# Redesigning a nanobody against a phage terminase small subunit

A tyrosine on a helix of the target lay at the centre of the binding site, offering both an aromatic ring to pack against and a hydroxyl for hydrogen bonds. The target was the small subunit of a phage terminase from Bacillota, possibly a single domain of it, and the binder was a 113-residue nanobody.

Target sequence: MSMSPEQKEVNKIIKNTIKEMQEVNTYKPQFDATVKIYAETQQIYNRAYKDFIISGGKMMEEYTNNSGFTNIRKTATYLAIENLRSDLVNYRNILGLTPLGLKKINDEMKAKKKTSKLTQVMSKNG

Starting nanobody: DVQLVESGGGLVQPGGSLRLSCAASESIANVYFLAWYRQGPGEQRELVAVIDDLSPPVYADSVKGRFTISRDNAKNMVYLLMSNLRPEDTAVYYCNRLNGEPWGQGTQVTVSS

Predicted structure:
């Protein structure tokens, strides 16, 4: 019945994210599922980041292919970190919590007003 | 080739505070992981704190609760606020990218009565 520490962290992130969205006027209930996925992703990133640092923060490793040539590649842990970072930025854009994302949402609101004016004009003539 | 220059070290009494600064020669906005390290006399360099822009910082157990790492991407600065300093915190402190090279000259922190 008690929430896990991970779930408590997710709930805190959800609350903070909604507050951030309210401060920039992007919050609507339609975003609740995206906020939840964002918060879960953020919690996973926080844990993965901590584990990555504690284990030495190894970003690159040597890899010897089947032909015997040795190359440098990103570690699996670092690739996961990069992918989670990319996901987090994308979710923040969708939620209007970046300059680019906020601009996109504001531009869509302007386009909706323009379409609504056109609809009103067409209704008067029709 | 981001150059990182440490400053703000000095002599301080036990229990005292210092704020270390790290100035980057280039933008650090795209540098994911920035860190402070330290090296005591005759010791190996050890990780003290790591910061990124998306997660809470990670600290060595020996400094947790006493040190705070921060970054200011607009000013290309990394900081280490050290509080409640102890003699064992005496070391040369270095700023770098996580597992990065080369190392700067560092800044000496000495905690002594």
């Amino acid at each position: 019945m008690s929430m896990s520490p991970e779930q408590k962290e997710v709930n805190k992130i959800i609350k903070n994210t909604i507050k951030e969205m309210q401060e920039v006027n992007t919050y609507k209930p339609q975003f609740d599922a995206t906020v939840k996925i964002y918060a879960e992703t953020q919690q996973i990133y926080n844990r993965a980041y901590k584990d990555f640092i504690i284990s030495g923060g190894k970003m690159m490793e040597e890899y010897t292919n089947n032909s015997g040539f040795t190359n440098i590649r990103k570690t699996a842990t670092y690739l996961a970190i990069e992918n989670l970072r990319s996901d987090l930025v994308n979710y923040r854009n969708i939620l209007g919590l970046t300059p680019l994302g906020l601009k996109k949402i504001n531009d869509e609101m302007k386009a909706k007003k323009k379409t609504s004016k056109l609809t009103q004009v067409m209704s008067k003539n029709g | 080739d981001v150059q990182l220059v440490e400053s703000g070290g000095g002599l301080v009494q036990p229990g005292g505070s210092l704020r270390l600064s790290c100035a980057a020669s280039e933008s650090i906005a795209n540098v994911y992981f920035l860190a402070w390290y330290r090296q005591g006399p005759g010791e190996q360099r050890e990780l003290v704190a790591v910061i990124d822009d998306l997660s809470p910082p990670v600290y060595a157990d020996s400094v947790k609760g006493r040190f705070t790492i921060s970054r200011d991407n607009a000013k290309n600065m990394v900081y280490l606020l050290m509080s409640n300093l102890r003699p064992e915190d005496t070391a040369v402190y270095y700023c770098n990218r996580l597992n990065g090279e080369p190392w700067g000259q560092g800044t000496q922190v000495t905690v002594s009565s």

All structures and binding effects here are model predictions, and experiments might show otherwise. Residues are numbered sequentially along each chain, not by antibody convention.

That tyrosine, Tyr49, shared the target's helical surface with Tyr45, Phe52, Ile53 and Arg85, beside a loop spanning Gly56 to Met59. The nanobody's CDR1 and CDR2 loops covered the helices, while CDR3 reached the target's loop. Each round made one mutation in the running best, which was initially the starting nanobody.

## Round 1: N99L

Leucine replaced Asn99 in CDR3, which had hydrogen-bonded to the backbone of target Gly56 and Gly57. The N99L variant was predicted to bind far less tightly than the running best and was discarded. It could not be placed reliably on the target. A leucine side chain cannot form hydrogen bonds, so it probably left the loop's polar backbone without a partner.

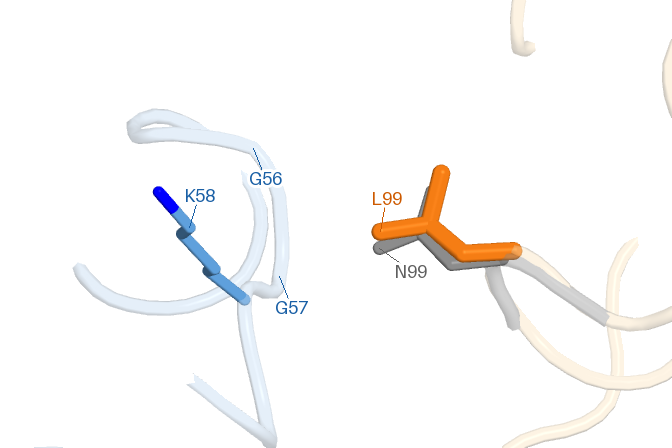
N99L laid onto the earlier pose near target Gly56, Gly57 and Lys58, with the old side chain gray, the new one orange and target residues blue. In every panel, a dashed line is a polar contact in that particular model; the text counts only contacts that most of the models share.

## Round 2: L54T

Leu54 in CDR2 became threonine. The leucine had rested against target Tyr45 and Arg85, with its backbone hydrogen-bonded to Gln42. Carrying L54T, the binder was severely impaired in predicted binding, so leucine stayed. No dependable binding geometry emerged. Threonine is shorter, more polar and branched nearer the backbone, and it may have been unable to cover the same surface.

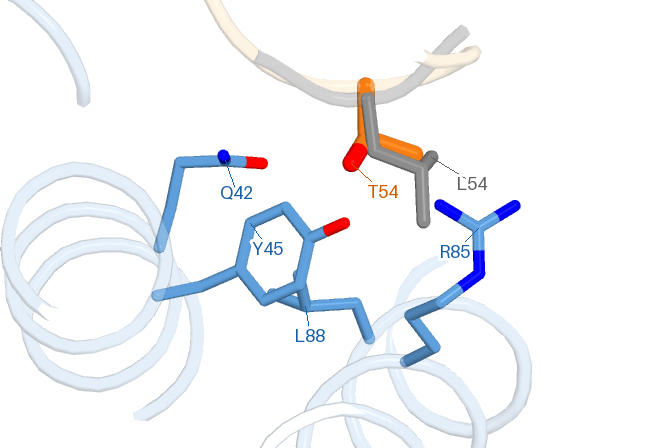
L54T laid onto the earlier pose, with target Gln42, Tyr45, Arg85 and Leu88.

## Round 3: S55Y

Tyrosine was tried at Ser55 in CDR2, which lay against target Tyr45 and Tyr49 and hydrogen-bonded to Asn46. S55Y was evaluated for its effect on binding, and the prediction was strongly unfavorable. The variant's position was uncertain, and it was dropped. A likely explanation is that the space beside the two target tyrosines could not take another ring.

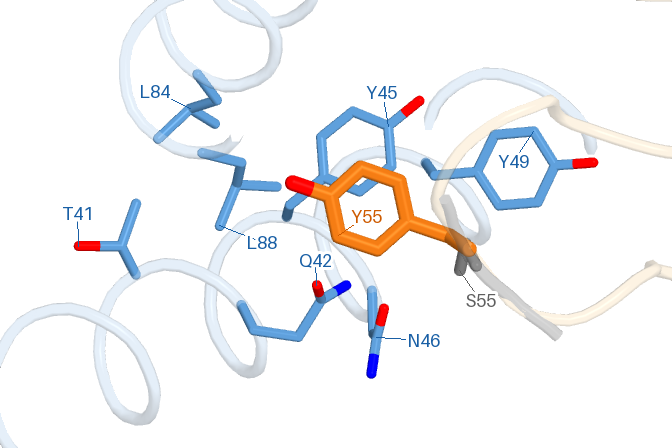
S55Y laid onto the earlier pose, among target residues including Tyr45, Asn46 and Tyr49.

## Round 4: D52V

Valine replaced Asp52 in CDR2. The aspartate had formed a salt bridge with target Arg85, hydrogen-bonded to Tyr45 and touched both Tyr45 and Tyr49. The modelled D52V complex was much weaker than that of the running best, and the mutation was rejected. No trustworthy pose remained, plausibly because valine could supply neither the charge nor the side-chain hydrogen bond.

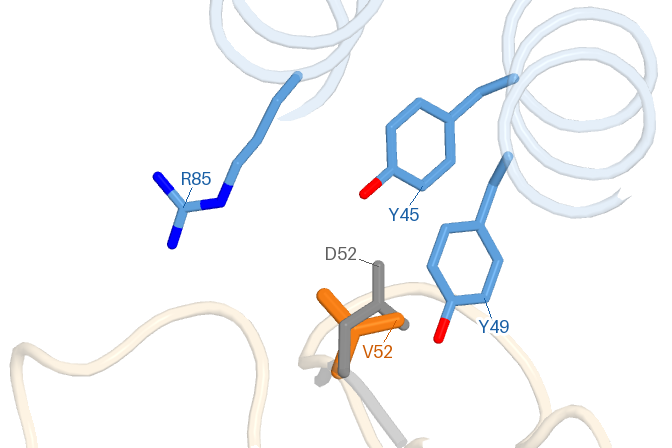
D52V with target Tyr45, Tyr49 and Arg85.

## Round 5: V50P

Val50 in CDR2, which contacted target Tyr49 and Ile53 and hydrogen-bonded to Tyr49 through its backbone, became proline. With V50P, the binder was essentially unchanged in computed binding, and the running best stood.

Proline kept only the Ile53 contact. Elsewhere, binder Phe33 parted from target Ile81, binder Val58 left target Ile53, and binder Ser55 lost its hydrogen bond to target Asn46. The contacts do not explain why these losses cost so little.

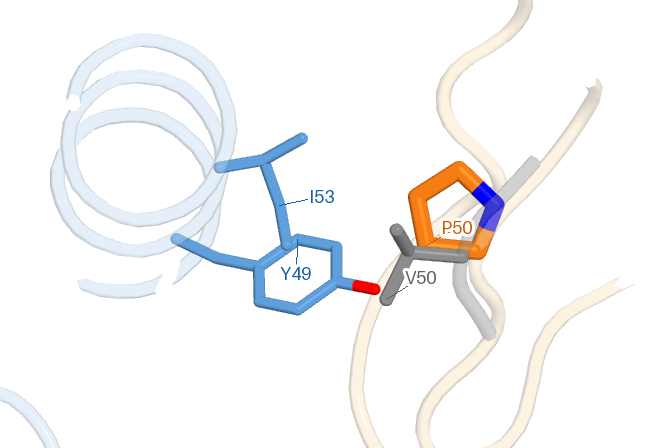
V50P beside target Tyr49 and Ile53.

## Round 6: F33G

Glycine replaced Phe33 in CDR1, removing a ring that had nestled among target Tyr49, Phe52, Tyr78 and Ile81. The predicted effect of F33G on binding was roughly neutral, and it was not adopted.

Gly33 merely grazed target Tyr49. Hydrogen bonds also disappeared between binder Val50, Ser55 and Asn99 and target Tyr49, Asn46 and Gly56, respectively. The contacts alone would have suggested a penalty, a reminder that a well-surrounded residue need not be essential.

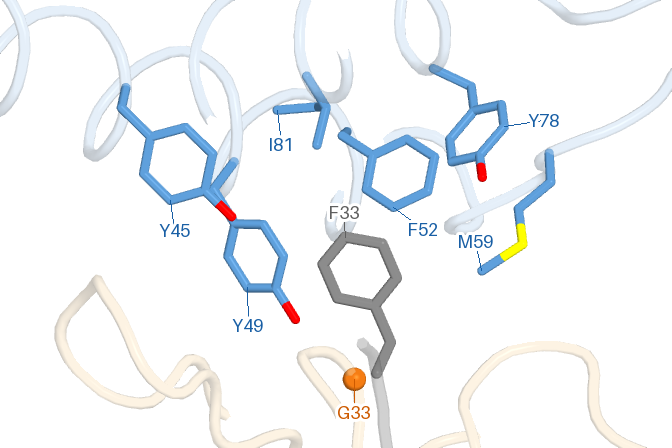
F33G with target residues including Tyr49, Phe52, Tyr78 and Ile81.

## Round 7: D53E

Asp53 in CDR2, another salt-bridge partner of target Arg85, was lengthened to glutamate. The D53E variant was expected to bind about as tightly as the running best, which was retained. Glu53 made no lasting contact with the target. This salt bridge therefore seemed dispensable, perhaps because binder Asp52 already paired with the same arginine.

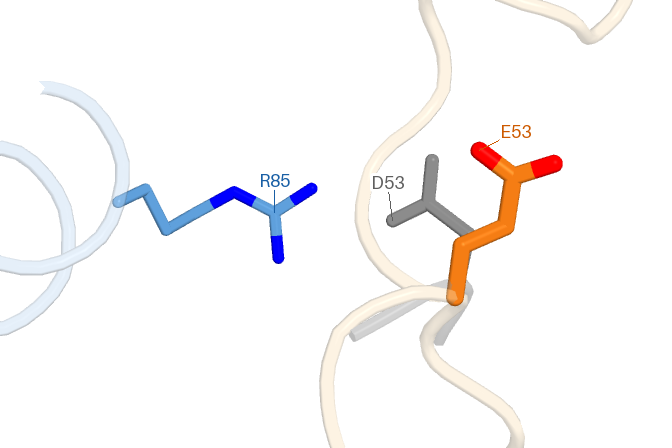
D53E near target Arg85.

## Round 8: P57R

Arginine replaced Pro57, a CDR2 residue with no persistent target contact. Carrying P57R, the binder was greatly impaired in modelled binding, so proline stayed. The variant found no reliable placement. Proline restricts the backbone and may have held CDR2 in a shape that suited the target, although the added bulk or charge could also have mattered.

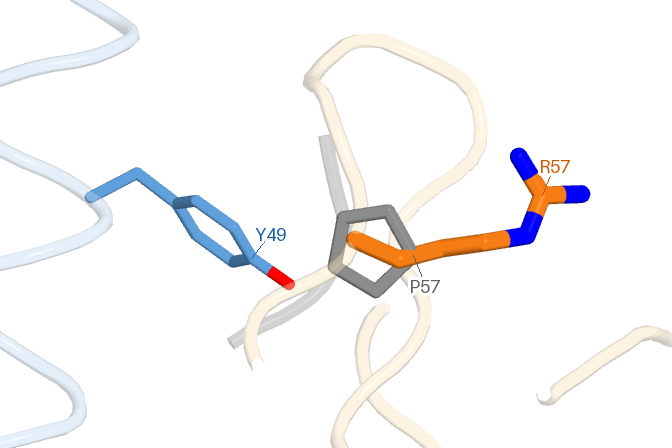
P57R near target Tyr49.

## Round 9: Y32N

Tyr32 in CDR1, which leaned on target Arg85, became asparagine. When Y32N was evaluated, the computed effect on binding was about neutral, and the running best was kept. Asn32 still touched Arg85 and added a hydrogen bond to it. That gain may have been offset, since binder Phe33 lost contact with target Ile81 and binder Val50 lost its backbone hydrogen bond to target Tyr49.

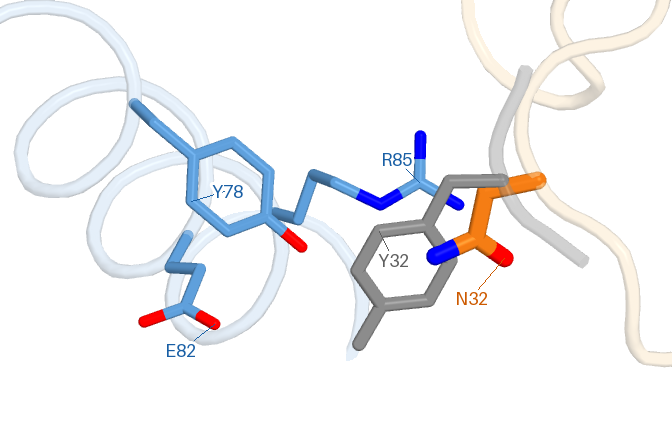
Y32N with target Tyr78, Glu82 and Arg85.

## Round 10: L98W

Tryptophan replaced Leu98 in CDR3, which had sat against target Phe52, Ile53, Gly57 and Met59. The L98W complex was predicted to be tighter than that of the running best, and the mutation was carried forward.

Trp98 covered target Phe52, Ile53, Gly56 and Met59 and hydrogen-bonded to the backbone of Gly57. Its neighbor Asn99 traded a hydrogen bond to the backbone of target Gly56 for one to that of Met59, and settled against Lys58 and Met59. The indole, with its broad nonpolar face and an NH donor, probably suited this mixture of hydrophobic side chains and exposed backbone.

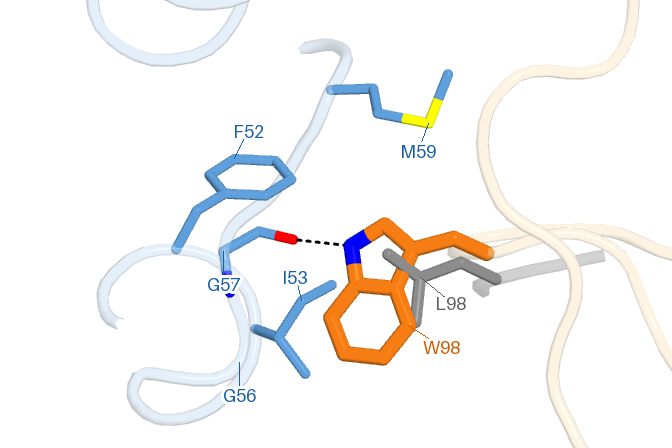
L98W with target Phe52, Ile53, Gly56, Gly57 and Met59.

## Round 11: S55R

In the L98W design, arginine replaced Ser55, which still touched target Tyr45 and Tyr49 and hydrogen-bonded to Asn46. With S55R, predicted binding fell far below that of the running best, and the mutation was dropped. No credible pose was obtained. Arginine can donate hydrogen bonds, but like tyrosine it was probably too large for this position.

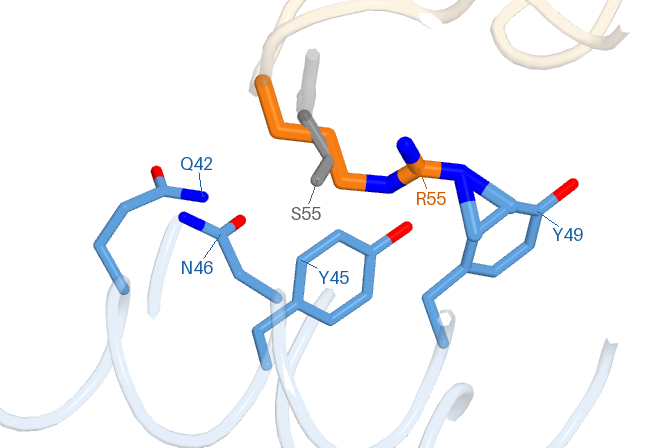
S55R with target Gln42, Tyr45, Asn46 and Tyr49.

## Round 12: S55D

The same serine, beside target Tyr45, Asn46 and Tyr49, was changed to aspartate. The computed verdict on S55D was strongly unfavorable, and it was set aside. Its binding geometry was unresolved. Both charges had now fared badly here, suggesting that the difficulty was limited room, or the cost of burying any charge against the target's rings.

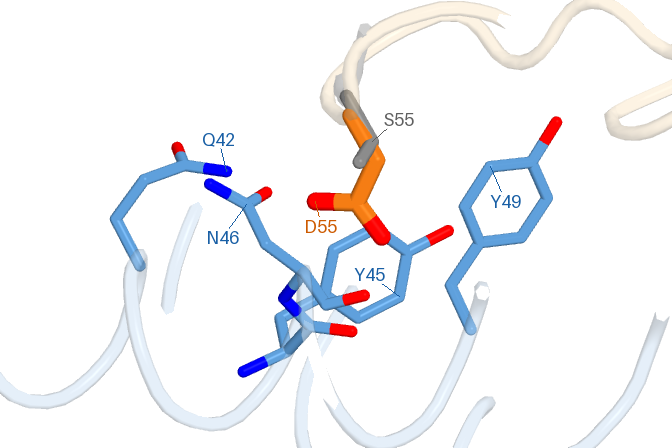
S55D laid onto the earlier pose, with target Gln42, Tyr45, Asn46 and Tyr49.

## Round 13: V50N

Asparagine replaced Val50, which touched target Tyr49 and Ile53 and made a backbone hydrogen bond to Tyr49. The V50N variant was modelled as binding more tightly, making V50N+L98W the running best.

Asn50 preserved the valine's contacts and added a side-chain hydrogen bond to Tyr49. The benefit probably came from engaging the tyrosine's hydroxyl with an amide compact enough to leave the surrounding packing intact.

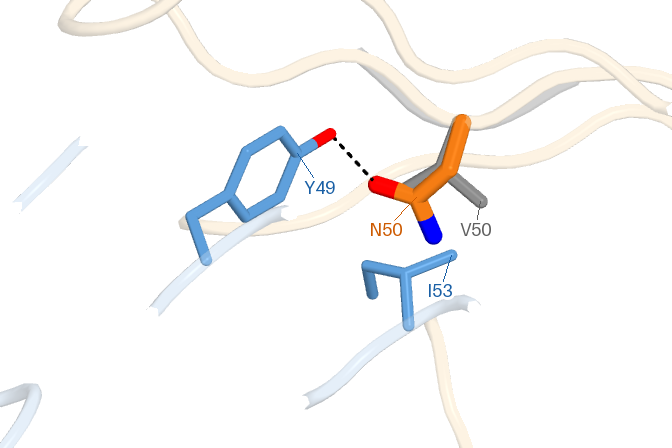
V50N beside target Tyr49 and Ile53.

## Round 14: D52E

Asp52 became glutamate. The aspartate had lain against target Tyr45 and Tyr49, hydrogen-bonding to the former and pairing with Arg85. Carrying D52E, the binder was heavily impaired in predicted binding, so aspartate stayed. The variant could not be positioned with confidence. Since the charge was conserved, the extra methylene likely pushed the carboxylate out of the spot where it could serve both Tyr45 and Arg85.

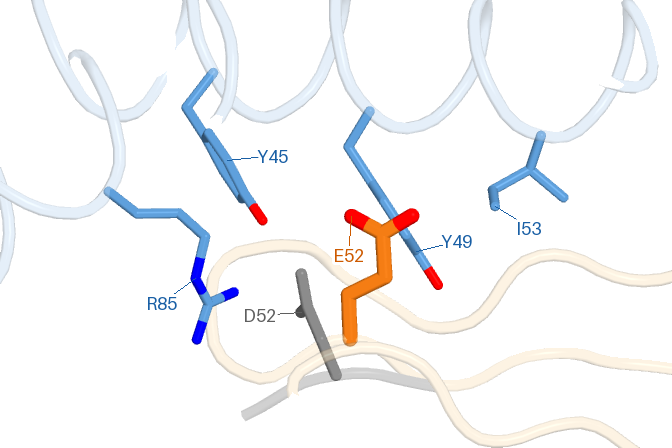
D52E laid onto the earlier pose, with target Tyr45, Tyr49, Ile53 and Arg85.

## Round 15: S55A

Alanine replaced Ser55, removing the hydroxyl from a residue that hydrogen-bonded to target Asn46 and touched Tyr45 and Tyr49. S55A was evaluated for its effect on binding, and the prediction was favorable. The running best became V50N+S55A+L98W.

Ala55 fitted against target Tyr45, Asn46 and Tyr49. Binder Asp52 gained a backbone hydrogen bond to Tyr49, while binder Leu54 lost touch with Tyr45. Together with the tyrosine, arginine and aspartate results, this suggested that small size mattered more here than the serine's hydrogen bond.

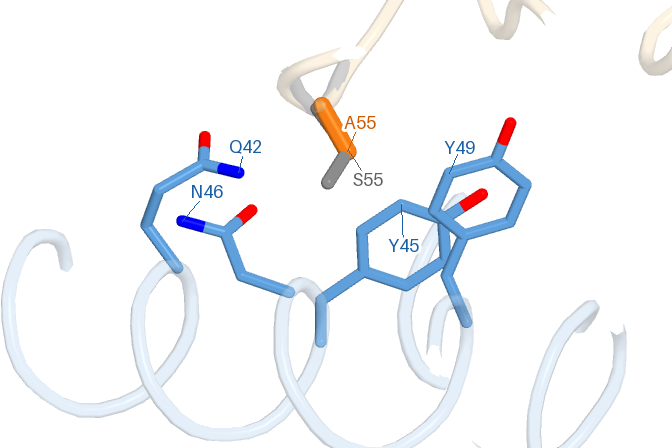
S55A with target Gln42, Tyr45, Asn46 and Tyr49.

## Round 16: N50W

Tryptophan replaced Asn50, which contacted target Tyr49 and Ile53 and hydrogen-bonded to Tyr49 through both backbone and side chain. The N50W complex was computed to be far weaker than that of the running best, and asparagine was kept. No reliable pose emerged. Valine and proline had been tolerated without a side-chain hydrogen bond, so the bulk of the indole was the likelier cause.

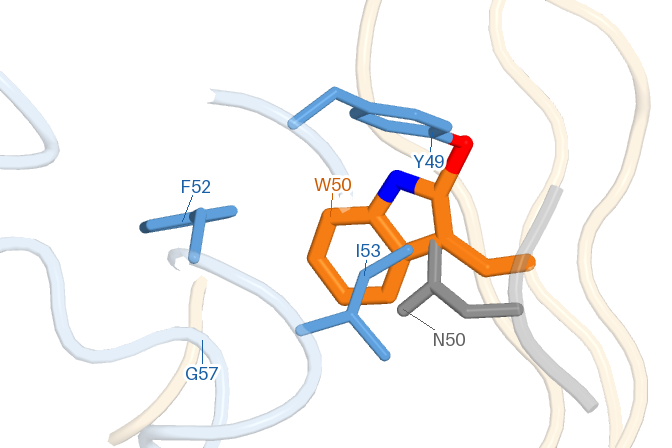
N50W with target Tyr49, Phe52, Ile53 and Gly57.

## Round 17: V31I

Val31 in CDR1, which made no consistent contact with the target, became isoleucine. With V31I, the binder was about unchanged in expected binding, and valine remained. Ile31 did not engage the target either, so the added carbon presumably had nothing to act on across the interface.

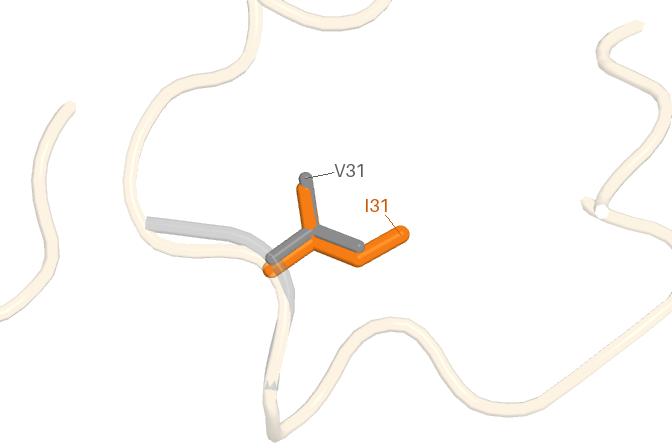
V31I, with no target residue close enough to be drawn.

## Round 18: Y32P

Proline replaced Tyr32, which by now rested on target Tyr78 as well as Arg85. The predicted effect of Y32P was close to neutral, and the running best stood. Pro32 had no stable target contact. As the earlier asparagine had also suggested, the tyrosine ring apparently contributed little.

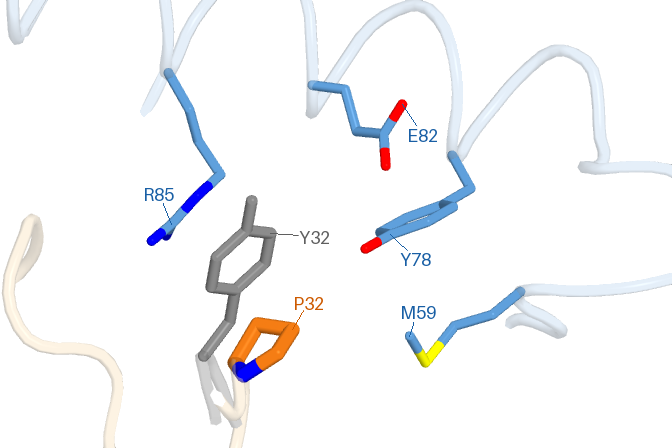
Y32P with target Met59, Tyr78, Glu82 and Arg85.

## Round 19: P57D

Pro57, which only brushed target Tyr49, was changed to aspartate. The P57D variant was predicted to bind much less tightly than the running best and was rejected. Its placement was uncertain, and so faint a contact hardly explains the loss. With both arginine and aspartate poorly tolerated, a role for proline in shaping CDR2 seemed more plausible than a charge preference.

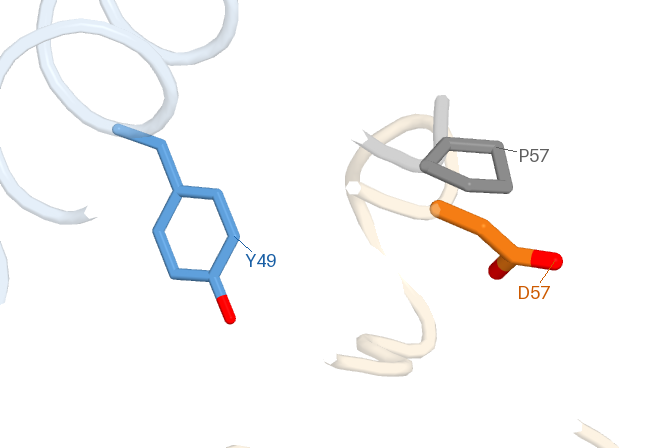
P57D near target Tyr49.

## The resulting design: V50N+S55A+L98W

The best design overall carried V50N+S55A+L98W. It was predicted to bind far better than the starting nanobody, and its interface was modelled with confidence.

Final sequence: DVQLVESGGGLVQPGGSLRLSCAASESIANVYFLAWYRQGPGEQRELVANIDDLAPPVYADSVKGRFTISRDNAKNMVYLLMSNLRPEDTAVYYCNRWNGEPWGQGTQVTVSS

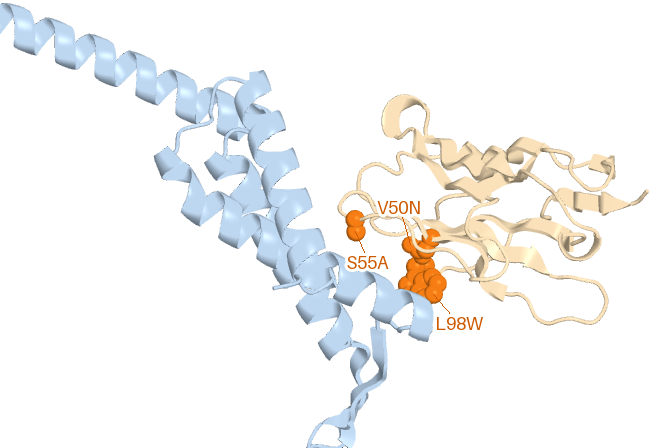
The whole final complex, with the target pale blue, the binder pale orange and the side chains changed by V50N+S55A+L98W as orange spheres.

## What this target wants from a binder

On the target's helices, the predictions favored a compact, closely fitted CDR2. Binder position 52 called for aspartate, with the charge and reach to meet target Tyr45 and Arg85. Position 50 did best with asparagine, hydrogen-bonded to target Tyr49, and position 55 with a small, uncharged residue, preferably alanine. Binder Leu54 and Pro57 were worth preserving, probably for packing and loop shape, respectively.

At the target's loop, the predictions favored a broad aromatic side chain next to a polar one. Binder Trp98 covered target Phe52, Ile53 and Met59, and both it and Asn99 hydrogen-bonded to the loop's backbone. By contrast, the mutations tried at binder positions 31, 32, 33 and 53 made little predicted difference.

The changes to avoid, according to these predictions, were a bulky ring at binder position 50, bulk or charge at 55, threonine at 54, a charged replacement for Pro57 and leucine at 99. Asp52 was best left alone, since even the conservative step to glutamate carried a large predicted cost.